Side-chain replacements in a minibinder against an Actinomadura SH3 domain-containing protein

A loop tyrosine, cradled by one face of a binder helix, was the most distinctive residue of the site on the target, an SH3 domain-containing protein from Actinomadura. All structures and binding effects were model predictions, and experiments might show otherwise.

Target sequence: MARNASRPGLKRAAMMLAATSALGASVIAAAPAQAAPAQAAPVQQAAAPQAVGKQSANQIVWVYVWATNVNVRRGNTGACTDYPSTGNCPIIIRKVSKQEIGVYCQKRGQPVSDSGYSSEWWSYVYNGAYQPSGFVSNVYIRGKAHLDGVPDCTW

Starting 69-residue minibinder: DADADALLAALESPEGRRLYKYYFERFARRNGLTPYELQANPRAEIKFYEYIKPYLERFERERRRRRRQ

Here is the predicted structure of the unmutated complex.
């Protein structure tokens, strides 16, 4: 709960921050933070991604989904990114069946078992230009639970 | 949950896809990212969603209004 965050609001005491604000200073102090930003500092990372993300890390690897009606999932909060799972990524943006899909990278998330296979790894899926990206459990992707040839996500 | 409905609904139409692409490119440029970099980074995509959400909602309201006619 942001809620949790120190809001005892009225205390003025250190809490200050009831609102948290970013304060005028927000001026952000905080931040534009709101949001921000990304803060994630993509801003800076934007520059960096090219240096750091080198183009090979940006490449899409094509993998095969062996099952039918497999959900590609996203969430609108960082929880999905931090730990892919059906709970953290509740939005189903695409269903794929017995087809190749492009993936950027894979990371650990909720273990999934299905049809005698299991994996705790999830792949971050390219769904086409100007489409939202999302995760698929590796249990539905041909290959090992942790796919060879797909890099681990750096985020 | 409901947040996704405006995005997914907008992407079902050519006009919505054009609006999405326009703001996607604009947001990427503002943040020093190529479109690929934006799409490859889910944290950046979450911030993009927050940026485009009011435009998606306005688009959907107007589209529903026109359909009533």
């Amino acid at each position: 709960m942001a809620r949790n965050a120190s809001r005892p609001g009225l205390k003025r005491a250190a809490m200050m921050l009831a609102a948290t604000s970013a304060l005028g200073a927000s001026v952000i102090a905080a931040a534009p933070a709101q949001a921000a930003p990304a803060q994630a500092a993509p801003v800076q990372q934007a520059a960096a991604p090219q240096a750091v993300g080198k183009q090979s890390a940006n490449q899409i690897v094509w993998v095969y989904v062996w099952a039918t009606n497999v959900n590609v999932r996203r969430g609108n909060t960082g929880a999905c990114t931090d730990y892919p799972s059906t709970g953290n990524c509740p939005i189903i943006i695409r269903k794929v069946s017995k087809q190749e899909i492009g993936v950027y990278c894979q990371k650990r998330g909720q273990p999934v078992s299905d049809s005698g296979y299991s994996s705790e790894w999830w792949s971050y899926v390219y769904n086409g230009a100007y489409q939202p990206s999302g995760f698929v459990s590796n249990v539905y992707i041909r290959g090992k639970a942790h796919l060879d040839g797909v890099p681990d996500c750096t985020w | 949950d409901a947040d996704a409905d405006a995005l997914l609904a907008a992407l079902e139409s050519p006009e919505g896809r054009r609006l999405y692409k326009y703001y996607f490119e604009r947001f990427a440029r503002r943040n020093g990212l190529t479109p690929y970099e934006l799409q490859a980074n889910p944290r950046a995509e979450i911030k993009f969603y927050e940026y485009i959400k009011p435009y998606l909602e306005r688009f959907e309201r107007e589209r529903r209004r026109r359909r009533r006619q």

Each mutant was built from and compared with the parent, the best design up to that point.

(1) Y36→L with Q39→Y reduced predicted binding. In binder helix 3, Y36 had hydrogen-bonded to the backbone of target N58 and Q59, and Q39 to that of target G128 and Q131. Leucine only grazed target N58, while the new tyrosine lay against target Y104 and A129, packing that apparently did not repay the lost bonds.

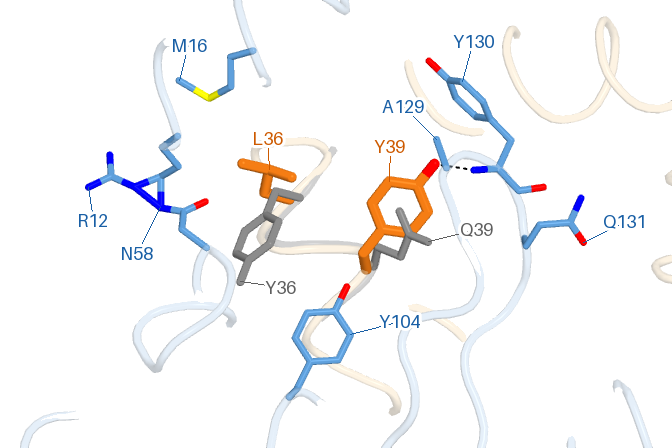
Y36→L and Q39→Y, with old side chains gray, new ones orange and target residues, including N58, Y104 and A129, blue. Here and below, any dashes link polar atoms that lie close in one sampled model; the description keeps to bonds found in a majority of the models.

(2) Q39→G with I46→E was computed to be unfavorable. Glycine kept the main-chain hydrogen bond to target S133 but had no side chain to reach target G128 and Q131. In helix 4, position 46 exchanged packing against target N76 and T77 for a hydrogen bond to target T81.

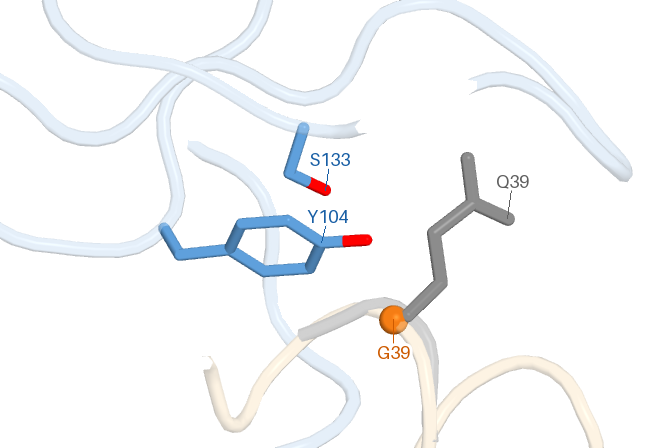
Q39→G beside target Y104 and S133.

(3) Q39→M with E45→R sharply decreased predicted affinity. Binder E45, in helix 4, had hydrogen-bonded to target Y124 and the backbone of target S133. The mutant could not be placed reliably, so losing the amide and reversing the charge were only plausible causes.

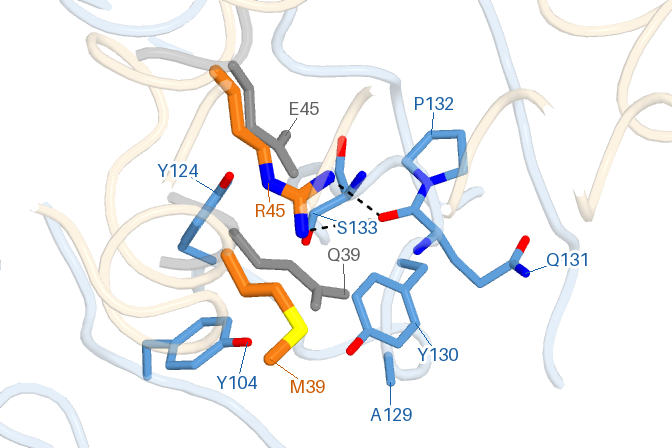
Q39→M and E45→R near target Y124, Q131 and S133.

(4) Y36→F with E45→K was predicted to impair binding. Phenylalanine lay along target A57 to I60 and Y104 but lacked the hydroxyl for bonding to the backbone. Lysine found hydrogen bonds to target Q131 and S133, but not Y124. Binder R43 also approached target K107, a possible source of repulsion.

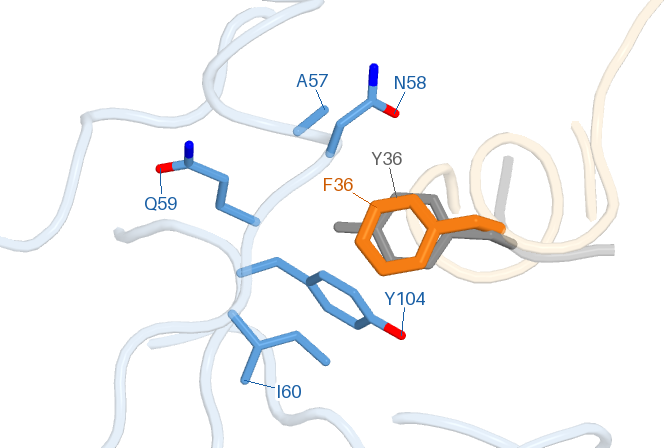
Y36→F with target A57, N58, Q59, I60 and Y104.

(5) D1→Y with Y36→W was expected to give a weaker binder. The N-terminal tyrosine added packing against target P90 and I91, and tryptophan contacted target N58, I60, Y104 and Y126. The hydrogen bonds of binder Y36 were again lost, suggesting that aromatic surface was a poor substitute.

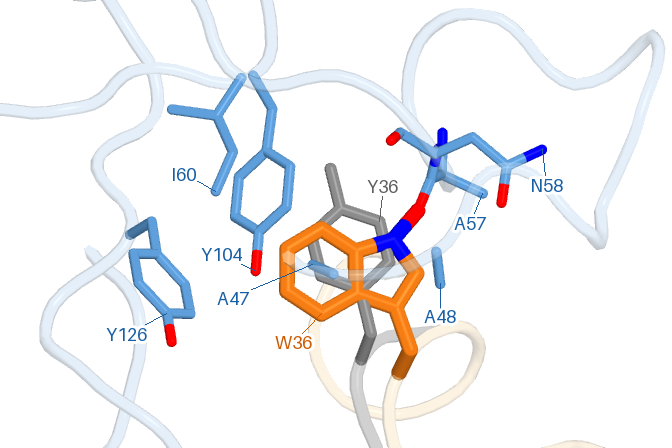
Y36→W among target N58, I60, Y104 and Y126.

(6) Q39→Y with E45→I greatly reduced predicted binding. No dependable pose emerged. Isoleucine could not supply the glutamate's hydrogen bonds to target Y124 and S133, and removing the amide at binder position 39 may have compounded that loss.

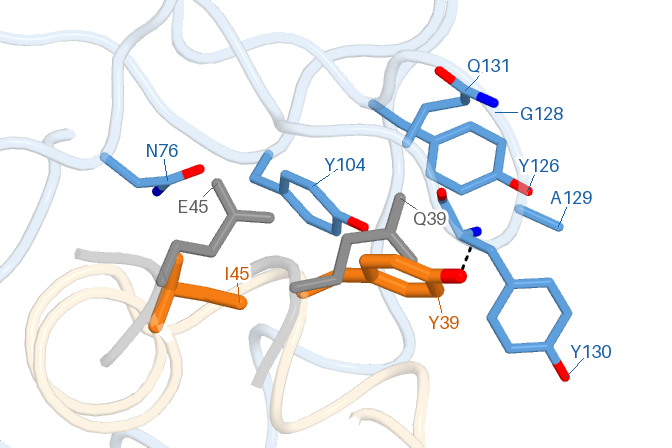
Q39→Y and E45→I near target N76, Y104, G128 and Q131.

(7) Y20→F with P42→V decreased predicted affinity. Both kept their partners: target Y130 for position 20 in helix 2, and target T81, Y124 and W155 for position 42 in helix 4. However, the binder shifted, parting its Y36 from target Y104 and breaking its Q39 bond to target S133. Proline's rigidity may have helped set the original geometry.

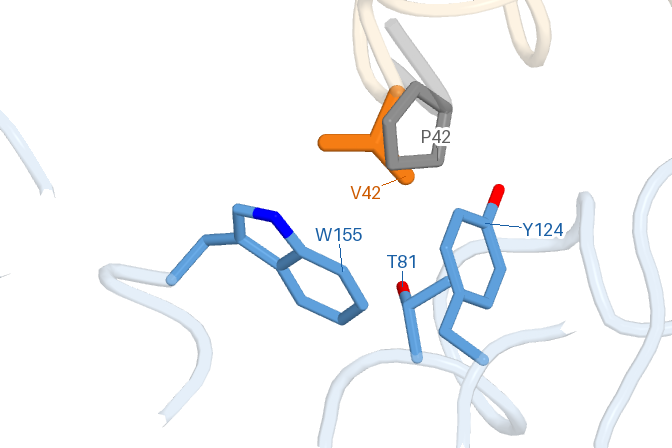
P42→V against target T81, Y124 and W155.

(8) Q39→M with N41→Y was computed to be strongly unfavorable. The binder moved, and its new loop tyrosine met target W155. Methionine rested against target Y126 and A129 and retained the main-chain bond to target S133, but lost the amide's hydrogen bonds, probably a costly exchange.

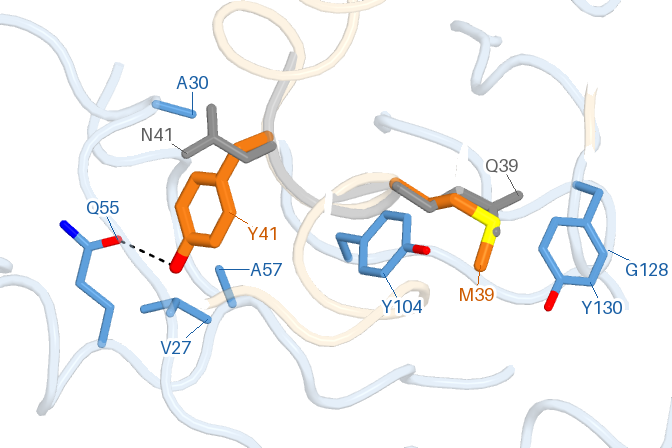
Q39→M and N41→Y with target Y104, G128 and Y130.

(9) T34→I, R43→G and E45→L were predicted to impair binding severely. In the parent, loop residue T34 had no stable contact and R43 only brushed target T81 and D82. The mutant's placement was uncertain; losing the E45 hydrogen bonds was a likely cause, although glycine could also have loosened helix 4.

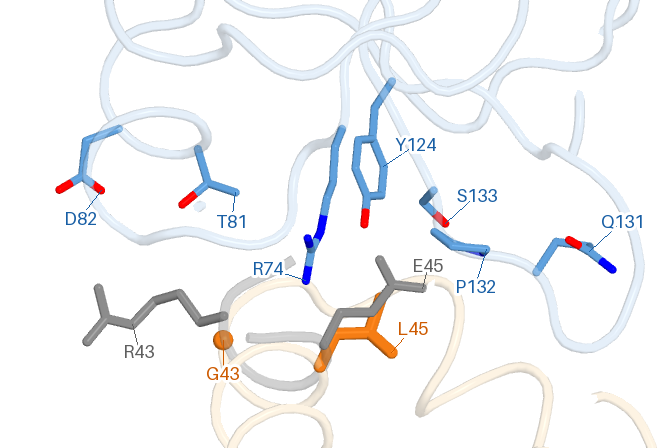
R43→G and E45→L near target T81, D82, Y124 and S133.

(10) Y20→Q with F24→L was expected to give a much weaker binder. Both helix 2 rings had pressed against target Y130, the cradled tyrosine. Glutamine bonded to its backbone instead and leucine still touched it, while binder Q39 lost its bond to target G128. The large penalty suggested that target Y130 favored aromatic neighbors.

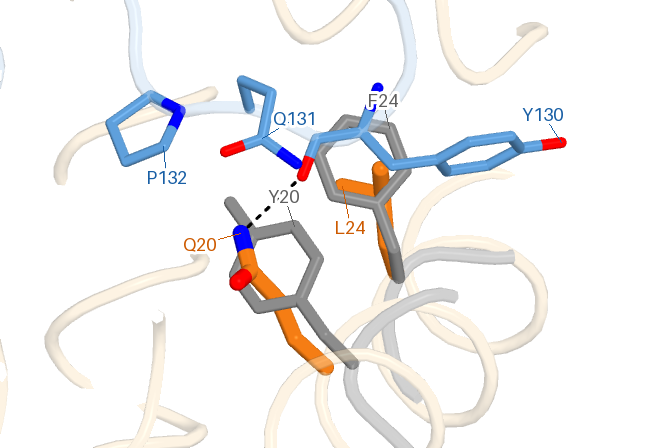
Y20→Q and F24→L beside target Y130, Q131 and P132.

(11) A6→L with Q39→N improved predicted binding, and this mutant became the parent. Position 6, in helix 1, made no stable target contact before or after. Asparagine, a shorter amide, kept the bonds to target G128 and S133 but not Q131. The contacts did not explain the gain, and neither replacement was tested alone.

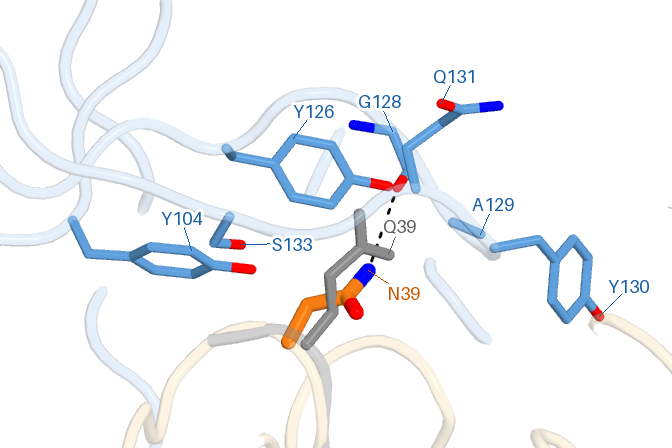
Q39→N with target G128, Q131 and S133.

(12) F27→W, A40→T and A44→M reduced predicted binding. Neither large side chain, in helices 2 and 4, engaged the target consistently. Threonine in helix 3 touched target Y104 as alanine had. Binder E45 gained a hydrogen bond to target S133 but lost the one to target Y124, which may have mattered more.

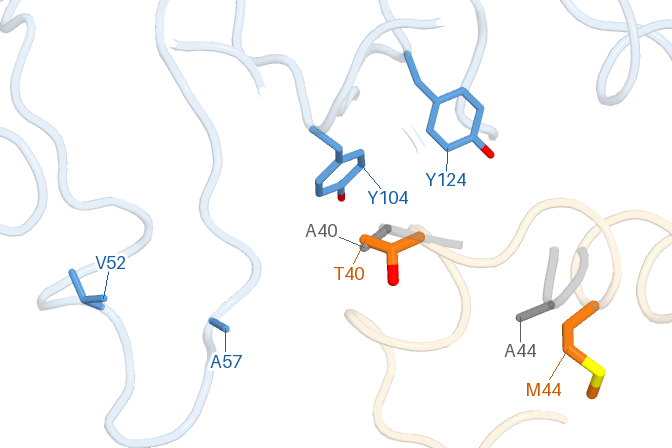
A40→T and A44→M near target V52, Y104 and Y124.

(13) With E37→F, N39→L and E45→L, predicted affinity decreased steeply. Binder E37, in helix 3, had only skimmed target A57, whereas E45 in this parent added a salt bridge with target R74 to its hydrogen bonds. No reliable complex was obtained, perhaps because leucines could not replace the polar groups at 39 and 45.

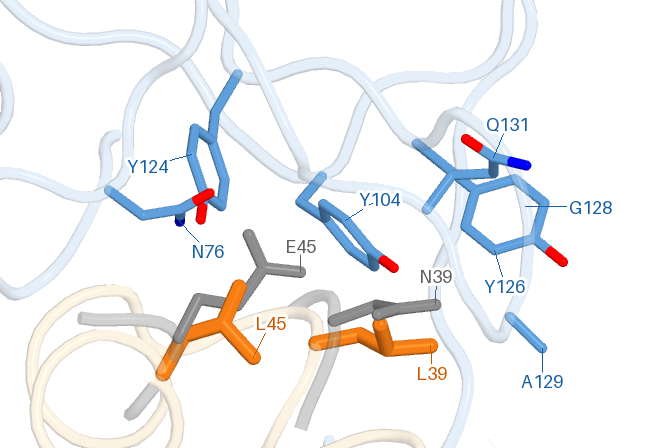
N39→L and E45→L near target Y124, G128 and Q131.

(14) L7→D, T34→S and I46→Q left predicted binding essentially unchanged, and the parent was retained. In helix 1, position 7 traded packing against target P132 for a salt bridge with target R74. Glutamine preserved contact with target N76 and T77 and added hydrogen bonds to target N76 and T81, while binder S34 had no steady partner. Gains and losses may have cancelled.

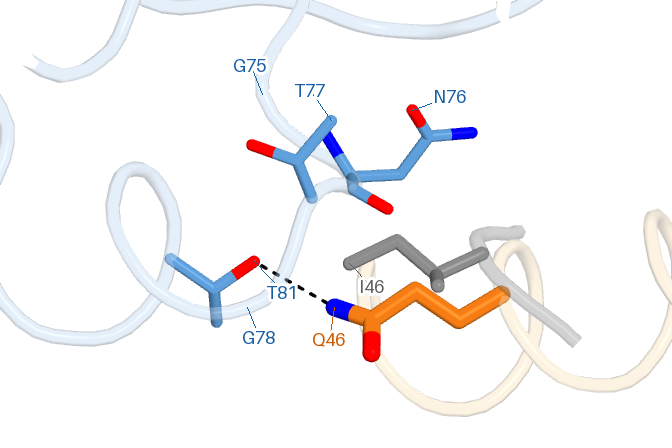
I46→Q beside target N76, T77 and T81.

(15) N39→G, A40→T and I46→E were computed to be unfavorable. Threonine contacted target Y104 and Y126, and the new glutamate bonded to target T81. However, glycine gave up the bond to target G128, and binder E45 lost its bond to the backbone of target S133, which probably loosened the hold on that loop.

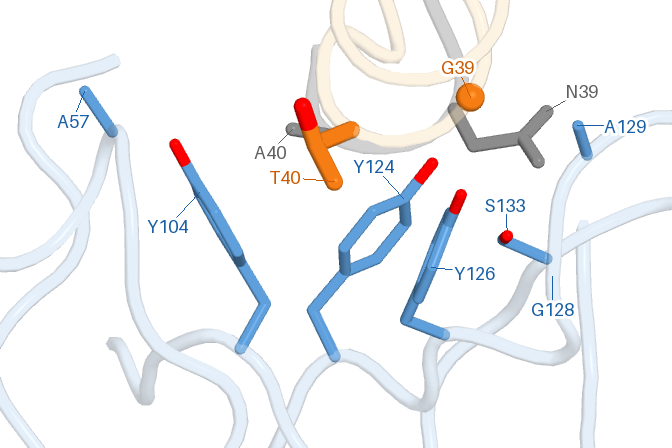
N39→G and A40→T with target Y104, Y126, G128 and S133.

(16) L8→V, A40→S and I46→A increased predicted affinity, and all were carried forward. Serine stayed against target Y104 and gained a main-chain hydrogen bond to target W155, while binder Y36 regained its bond to target Q59. Valine in helix 1 kept target I93 but released I91; alanine kept target N76 but released T77. Smaller side chains at 8 and 46 may have let the binder settle better, but no replacement was isolated.

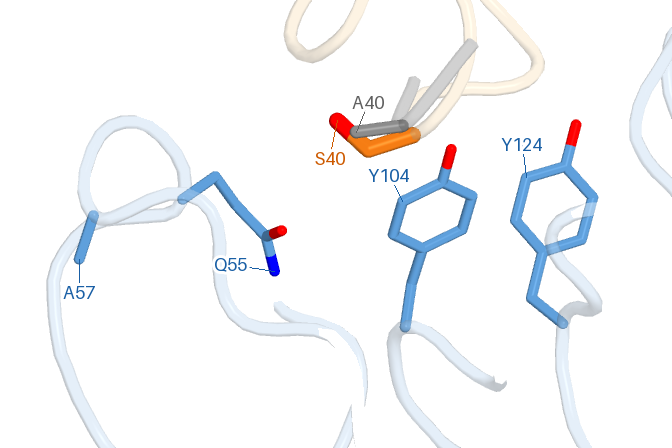
A40→S near target Q55, A57, Y104 and Y124.

(17) Y36→F, E45→S and Y49→E were predicted to impair binding. Phenylalanine lost the bond to the backbone of target Q59, and the short serine lost those to target Y124 and S133. Binder R43 also lost a salt bridge with target D82. In helix 4, E49 paired with target R74 and bonded to target N76, evidently without compensating.

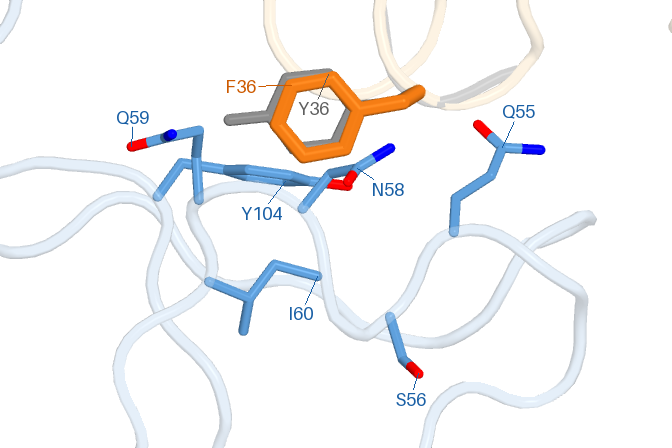
Y36→F against target N58, Q59, I60 and Y104.

Mutant 16 was the best design overall, carrying A6→L, L8→V, Q39→N, A40→S and I46→A. Its predicted binding was greatly improved over the start, and its interface was modelled with confidence.

Final sequence: DADADLLVAALESPEGRRLYKYYFERFARRNGLTPYELNSNPRAEAKFYEYIKPYLERFERERRRRRRQ

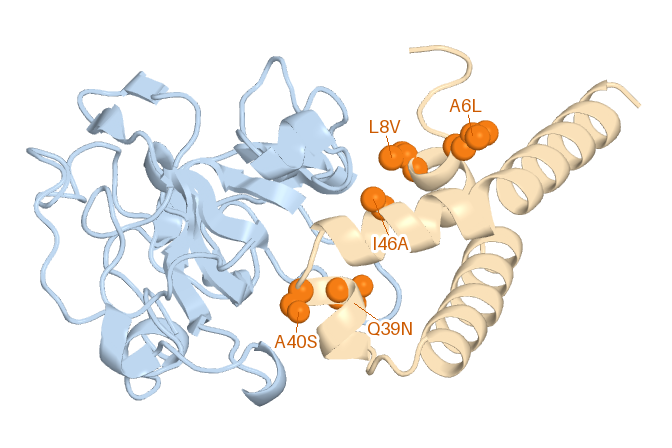
The final complex, with the target pale blue, the binder pale orange and side chains that differ from the start as orange spheres.

Because replacements were always combined, preferences at single positions remained inferences. The predictions favored aromatic binder residues at 20 and 24, surrounding target Y130 together with binder K21 and E25. They also favored polar groups able to reach the target backbone: tyrosine at 36 for target Q59, an amide at 39 beside the target G128–S133 loop, and glutamate at 45 for target S133 as well as the side chain of target Y124.

Around these, the favored design placed nonpolar residues at 7, 8 and 11 against target P132 and I93, serine at 40 against target Y104, proline at 42 against target Y124 and W155, and arginine at 43 beside target D82. Alanine sufficed at 46. The predictions disfavored combinations that removed both rings at 20 and 24, the hydroxyl at 36, the amide at 39 or the carboxylate at 45, and the penalty was always large when the last two were lost together.